# Mutating a minibinder against an NADH:ubiquinone oxidoreductase 30kDa subunit domain-containing protein

Target sequence: MPSNLDTENQLVKSLTDQFKNKIKTEYVKHNRIKISTNQDNLKSLATSVKELGFEQVISHGGTDYPDNNVFRIEYHIICVSKKKLRSIMFSIMTEISKDTPEIETLIDIFPSAEFHEQETYENFGITFTGHPRMEKLLLPEDWDDIPPLRKDYILPGRG

Starting minibinder: SRYFEYQLRIFKEYLENLLQYVKNGELSPDEAIRDGTNILAFLIRELAKRDKNFLYSEDSEKMLKVFVKFVEEVLKYQ

Modelled complex:
């Protein structure tokens, strides 16, 4: 019986029982889990990861793979509320075609993803469908010092 | 660096949550500092990938100051 990975293995088993071959476990390490899936399954995977207790996106990123004509999109998600899970980082990822660089936003599941997805849009041109503010961030360095721009920013198409 | 300011805000919220658990007796000071250090190291690596001058920037100093204040607060509960 392995004692160092029991929590991580139980989390992965819960997901593989639910998703079967729709997900791939990229690795399981002490304190680190990475799972990949097709973009069509990413939102349901994210929902299940949140139900396990991983509620906050701490980092998000895209990677350009020009040889394969894909972008890889990753979300790194943590749990702050449950002591047993607090040291674990749960990463979910997918690949999308650079020819149609669109993927469904995860902000309904992880509100903390909102600005991460905007940054990825600015850097890679990846559109997160359903995101209320898919426009470049043109704000000054001191965001909180511009209240009128904040009001205008919340309405799509004003920019 | 609009992205950095949002990343810093999320990091601050994370550290404040750890501090609240220390205050409630649900997390030891040593565990909080270890968990906070692991997240800091991860975020520094991610930010340095985006900007290879990040480690010499005012933004990295700002992030470290936030972390040092967190450590000082946590150590009050030893």

All structures and binding changes here are computed predictions, with nothing measured in the lab.

## Step 1: Y6Q

Y6Q, in the binder's first helix, is predicted to impair binding severely. The original Y6 rests against target F115, whereas with glutamine the binder can no longer be placed reliably. A flexible amide probably cannot replace a broad ring lying against another aromatic side chain. The starting design stays.

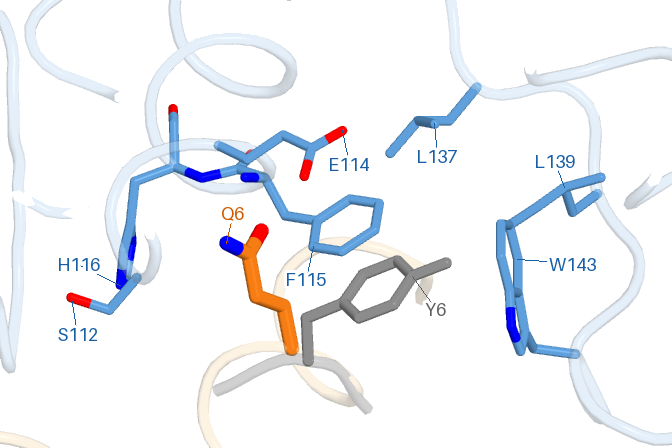
Y6Q laid onto the earlier pose near target F115 and H116, with the old side chain gray, the new one orange and target residues blue. Only one of the repeated predictions is pictured each time, with dashes for its possible hydrogen bonds; only those that persist from model to model count as bonds in the text.

## Step 2: L43P

With L43P, the modelled interaction gets much weaker. L43 reaches from the second helix to I58 on a target strand, and the proline variant has no dependable bound arrangement. Proline shortens the hydrophobic side chain and removes a backbone NH that the helix uses, so either effect could be responsible. It is dropped.

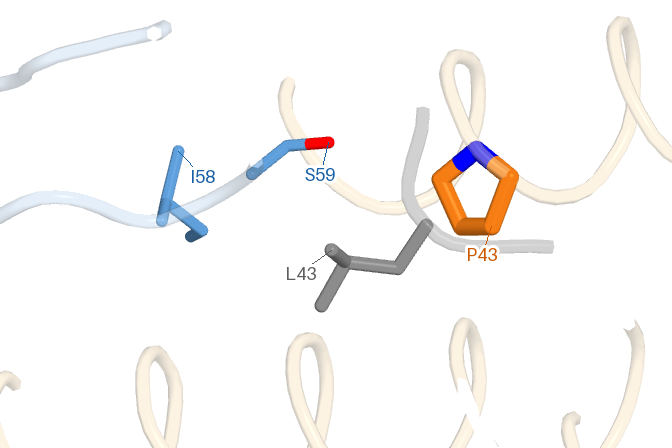
L43P beside target I58 and S59.

## Step 3: L18F and Y21W

Together, L18F and Y21W leave predicted binding about the same. Both are in the first helix. L18 only grazes target R86, while F18 lies against it. W21 keeps the tyrosine's contact with R86 but trades target V80 for K83.

Binder Y14 also gains a hydrogen bond to the R86 backbone, and binder E26 and L27 meet K83 and R86, respectively. These additions bring no net benefit, and the pair is not kept.

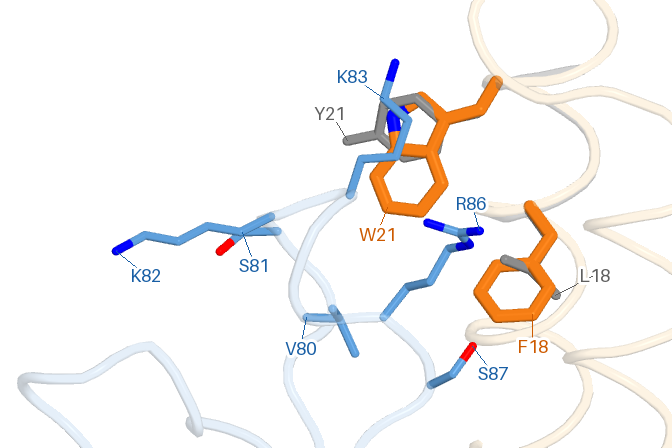
L18F and Y21W near target V80, K83 and R86, with the old binder laid onto the new pose.

## Step 4: Y6W and E31W

The combination of Y6W and E31W scores far below the starting design. Y6 had been touching target F115, and E31, in the second helix, had only brushed target K83. The double mutant's position on the target is too uncertain to describe new contacts. Either bulky indole might be hard to accommodate, but their effects cannot be separated, and both are discarded.

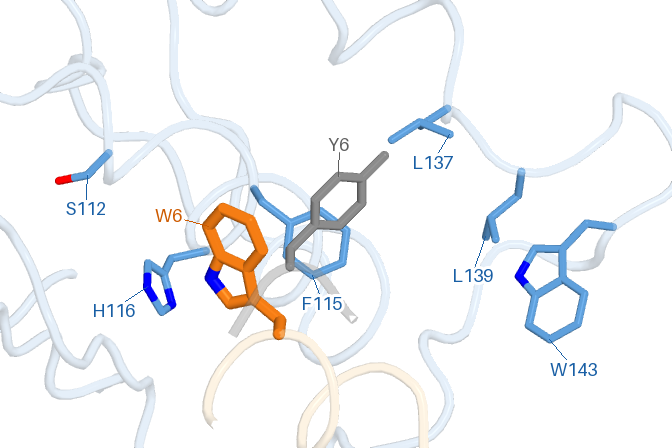
Y6W among target S112, F115, H116 and W143.

## Step 5: Y21W and L55Y

Pairing Y21W with L55Y is expected to enhance affinity greatly. Where Y21 touched target V80 and R86, W21 spreads across S81, K82, K83 and R86. A large indole plausibly suits this stretch, since lysine and arginine offer long hydrocarbon stems to lie against. Position 55, in a binder loop, makes no lasting target contact as either residue.

The binder also shifts. Its Y14 hydrogen-bonds to the target R86 backbone, R2 reaches target F115, I10 moves from target I58 to Q56, and F42 leaves target H76.

It is tempting to credit the tryptophan, but it brought no gain alongside L18F in step 3. L18F may have masked a benefit, or L55Y may help indirectly. Both mutations carry forward in the best design so far.

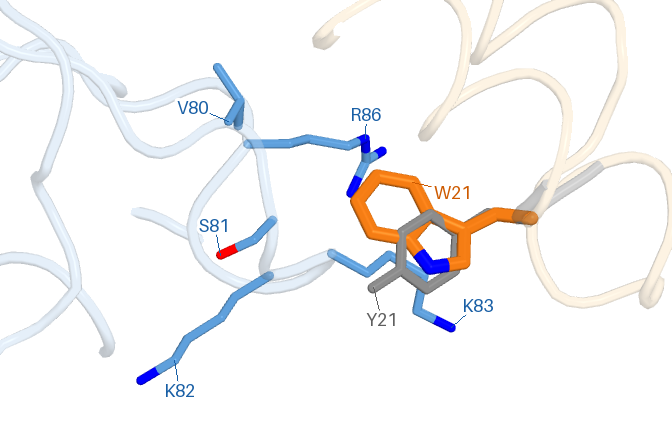
Y21W against target S81, K82, K83 and R86, with the old binder laid onto the new pose.

## Step 6: D35E

Predicted binding is much weaker with D35E. In the second helix, D35 nestles against target R86, forms a salt bridge with it and hydrogen-bonds to target S87. Glutamate keeps both polar interactions but leans on S87 instead of R86.

Elsewhere, binder I10 returns from target Q56 to I58, Y6 and F42 gain contacts, and R2 and Y14 lose target F115 and V80, respectively. The extra methylene may disturb a close fit around R86, though these exchanges hardly account for so large a drop. Aspartate stays.

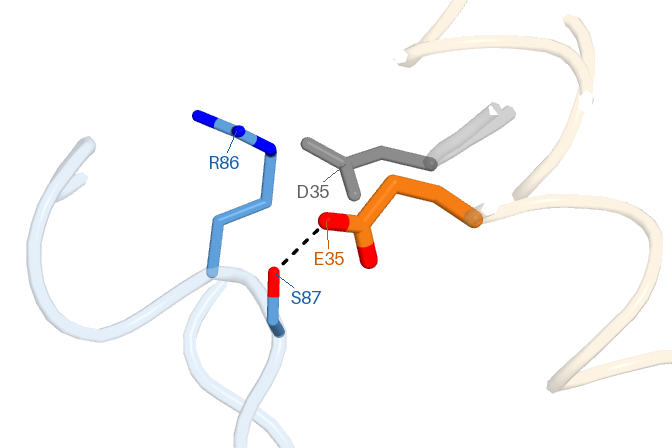
D35E next to target R86 and S87.

## Step 7: R50H

R50H makes little difference to predicted binding. From the second helix, R50 hydrogen-bonds to the backbone of target H60 and forms a salt bridge with target E119. The shorter histidine only skims E119 and N123, and binder I10 loses target Q56. The arginine's polar links therefore seem dispensable here, but with nothing gained, R50 remains.

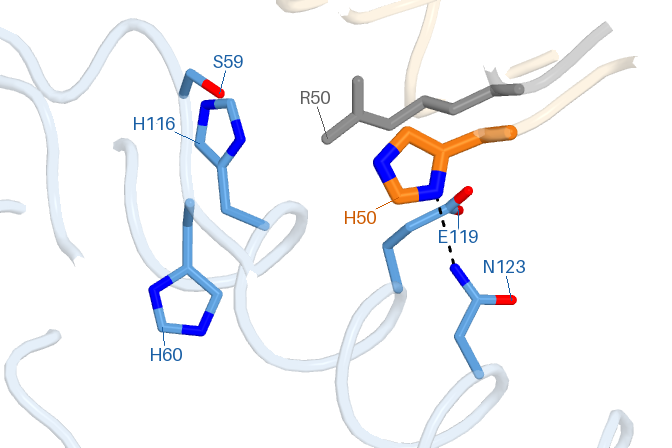
R50H near target H60, E119 and N123.

## Step 8: Q7K

Q7K is predicted to improve binding. In the first helix, Q7 hydrogen-bonds to the backbone of target I58, and lysine gives this up to lie against target H116.

Binder I10 regains target I58, F42 regains H76, and L27 meets R86. Meanwhile, binder R2 loses target F115, I39 loosens from I58, and R50 loses its salt bridge to E119. The long lysine stem may suit H116 and let the helices settle more favorably. K7 joins W21 and Y55 in the best design so far.

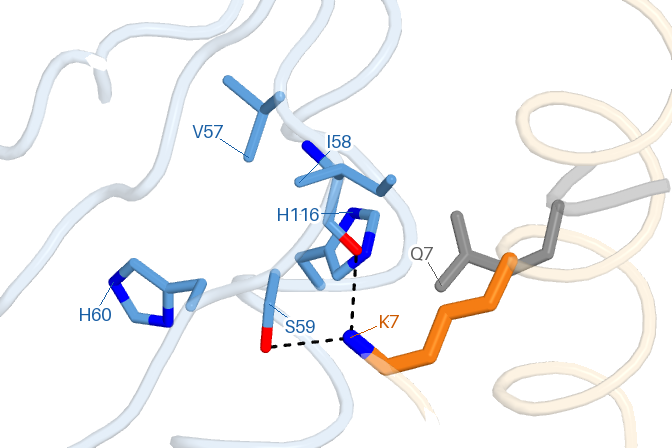
Q7K with target I58, H60 and H116.

## Step 9: F42Y

F42Y is expected to reduce affinity sharply. F42, in the second helix, sits against target S59, H76 and M89, but the tyrosine variant yields no trustworthy complex. The only addition is a hydroxyl, which may be awkward to fit or to satisfy with a hydrogen bond in this particular design. Phenylalanine is retained.

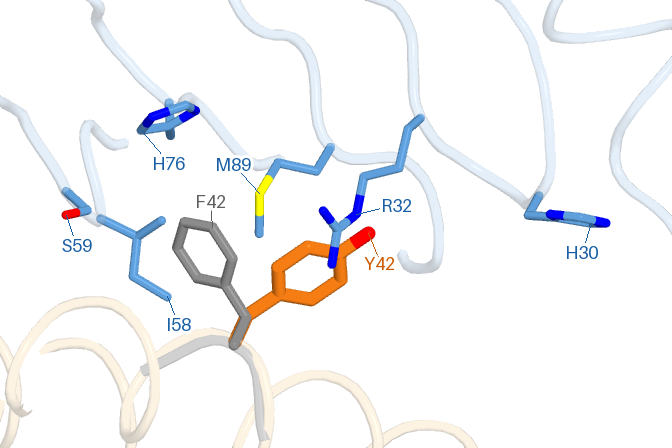
F42Y laid onto the earlier pose, near target S59, H76 and M89.

## Step 10: R2S

The modelled interaction becomes far weaker with R2S. At the start of the first helix, R2 lies close to target R133, so removing it might seem to relieve repulsion. S2 makes only a glancing contact with target F115, and binder R50 recovers its salt bridge to target E119.

These changes do not explain the loss. Possibly the arginine benefits from acidic target residues in the wider neighborhood, such as E122 and D142. R2 stays.

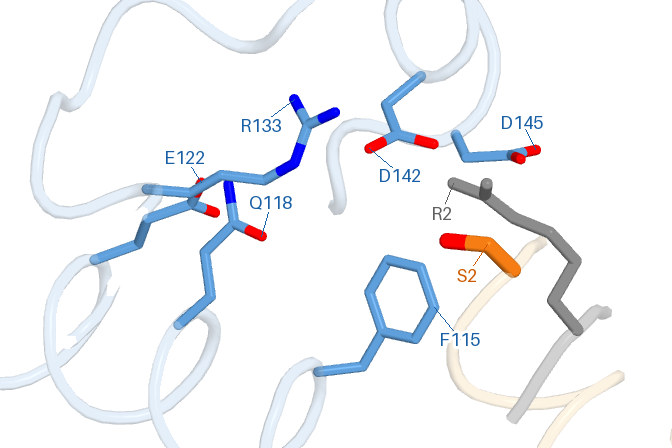
R2S in the vicinity of target F115, E122, R133 and D142.

## Step 11: A41D

A41D scores below the best design so far. Neither residue at this second-helix position holds a contact with the target. Binder R2, I39 and R50 recover their links to target F115, I58 and E119, respectively, and binder R45 moves away from the like-charged target R32.

None of that explains a decline. Aspartate is a much poorer helix former than alanine, so the cost may lie within the binder. It is not adopted.

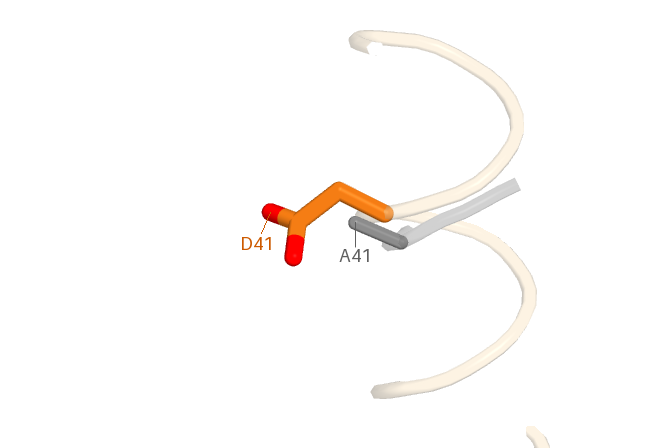
A41D, with no target residue close enough to be drawn.

## Step 12: A41D and K52P

Combining A41D with K52P is predicted to impair binding heavily. Neither position engages the target before or after. Binder N38 gains a hydrogen bond to target R32, R45 again moves away from R32, and L27 loses target R86.

The drop exceeds that of A41D alone, which suggests that proline adds a cost in this background, perhaps by constraining the loop after the second helix. Neither mutation is kept.

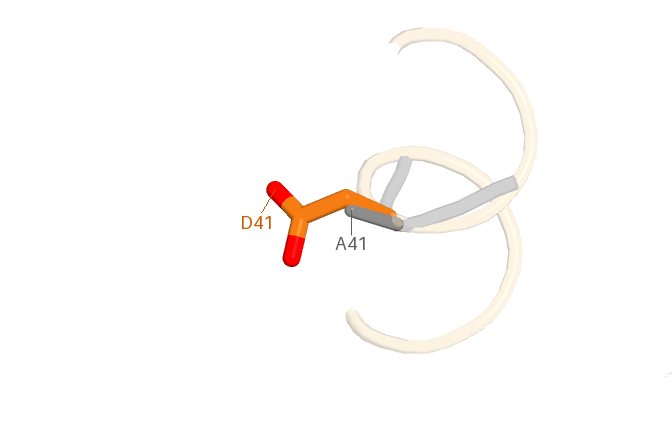
A41D in the double mutant, with no target residue near enough to show.

## Step 13: E31F

E31F makes predicted binding much weaker. E31 lightly touches target R86, whereas F31 finds no stable partner. The binder shifts, and its R45 is no longer near target R32.

Glutamate may supply useful negative charge beside this basic patch, even with little direct contact. That would also fit step 4, although Y6W clouds that comparison. E31 is retained.

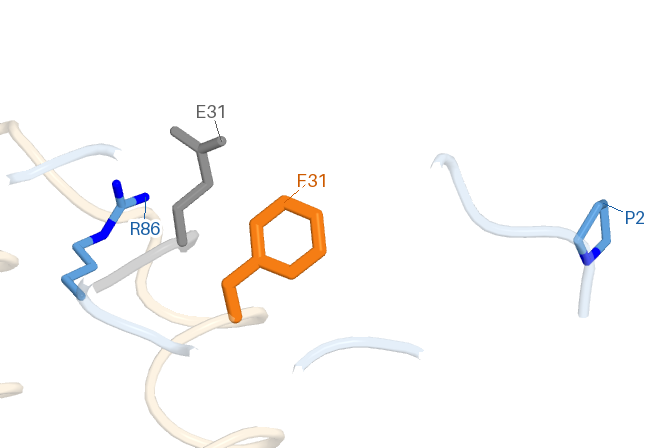
E31F with target P2 and R86.

## Step 14: F42Y and E61K

F42Y together with E61K scores about level with the best design so far. Y42 keeps target S59 and M89, exchanges H76 for I58, and hydrogen-bonds to S59. Position 61, in the third helix, stays off the interface.

Binder K7 gains a hydrogen bond to target H116, and R2 and R50 touch target F115 and E119. Binder I10 and L27 lose target I58 and R86, and R45 leaves target R32.

Compared with step 9, E61K evidently offsets the predicted penalty of F42Y, by a route the contacts do not reveal. Tyrosine can thus fit in some backgrounds, but the pair offers no advantage and is set aside.

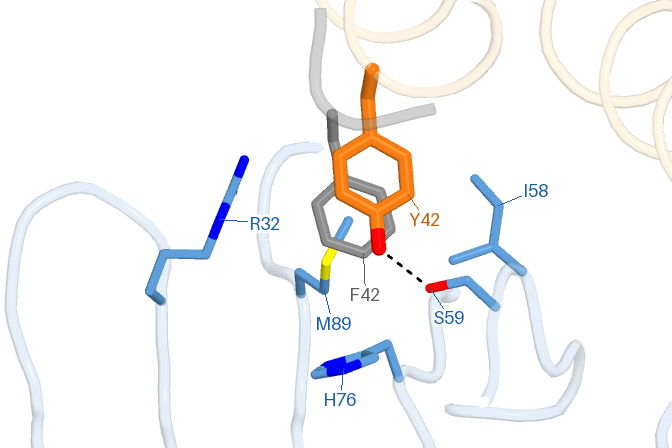
F42Y in the double mutant, beside target I58, S59, H76 and M89.

## Step 15: R45D and E46H

Predicted binding is essentially unchanged by R45D and E46H, both in the second helix. D45 removes the like-charge pairing with target R32 without forming a steady contact of its own. H46 gives up the glutamate's hydrogen bond to target S59 and only brushes S59 and H76. A gain and a loss may cancel, or neither may matter much. The original residues remain.

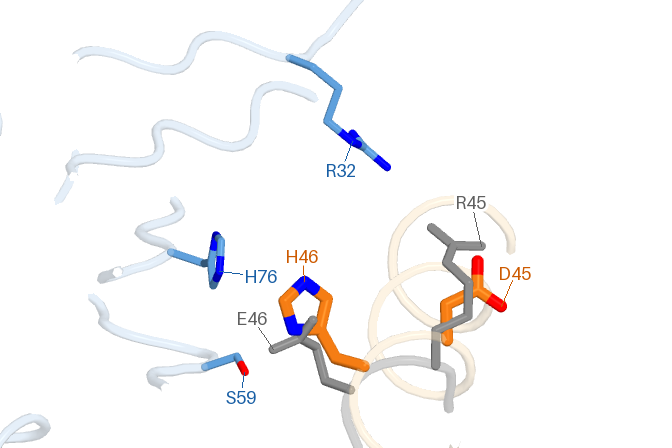
R45D and E46H near target R32, S59 and H76.

## Step 16: I39S

I39S is expected to lower affinity substantially. I39, in the second helix, makes only light contact with target I58, I78 and M89, yet with serine the binder's placement becomes unreliable. All three partners are hydrophobic, so a small polar side chain probably leaves a gap at the interface or weakens the binder's own core. Isoleucine stays.

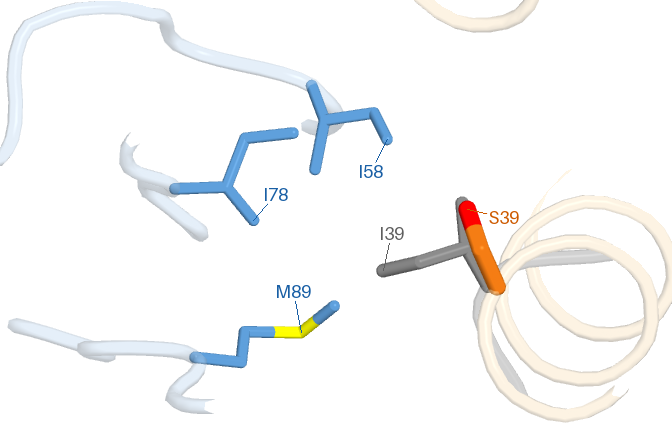
I39S laid onto the earlier pose, facing target I58, I78 and M89.

## What this target wants from a binder

The best design overall comes from step 8 and carries Q7K, Y21W and L55Y. Its modelled interface is confident, and its predicted binding is far stronger than that of the starting design.

Final sequence: SRYFEYKLRIFKEYLENLLQWVKNGELSPDEAIRDGTNILAFLIRELAKRDKNFYYSEDSEKMLKVFVKFVEEVLKYQ

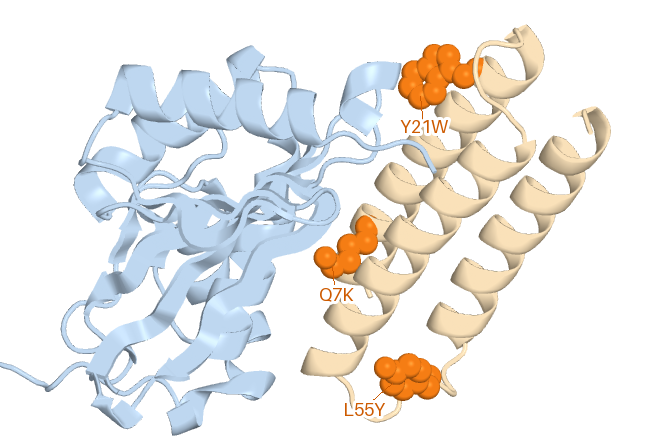
The final complex, with the target pale blue, the binder pale orange and the side chains that differ from the start as orange spheres.

The predictions favor hydrophobic coverage of the target's strands. Binder I10 and L43 meet I58, F42 rests on S59, H76 and M89, and I39 appears important despite its light contact. Beside target F115 and H116, they favor tyrosine at binder position 6 and lysine over glutamine at 7, with arginine retained at 2.

Around target V80 to S87, the favored design combines aromatic surface with negative charge. Binder Y14 touches I78, V80 and R86 and hydrogen-bonds to the R86 backbone, while W21 covers S81 to K83 and R86, its predicted benefit seen only together with Y55. The short acid D35 ties down R86 and S87, with E31 nearby. The polar links from binder E46 and R50 look more negotiable.

The predictions argue against proline at binder position 43 and probably 52, glutamine at 6, serine at 2 or 39, phenylalanine at 31, a longer acid at 35, aspartate at 41, and tyrosine at 42 on its own. They also caution against judging by contacts alone, since added contacts can bring no gain and residues away from the target can change the outcome.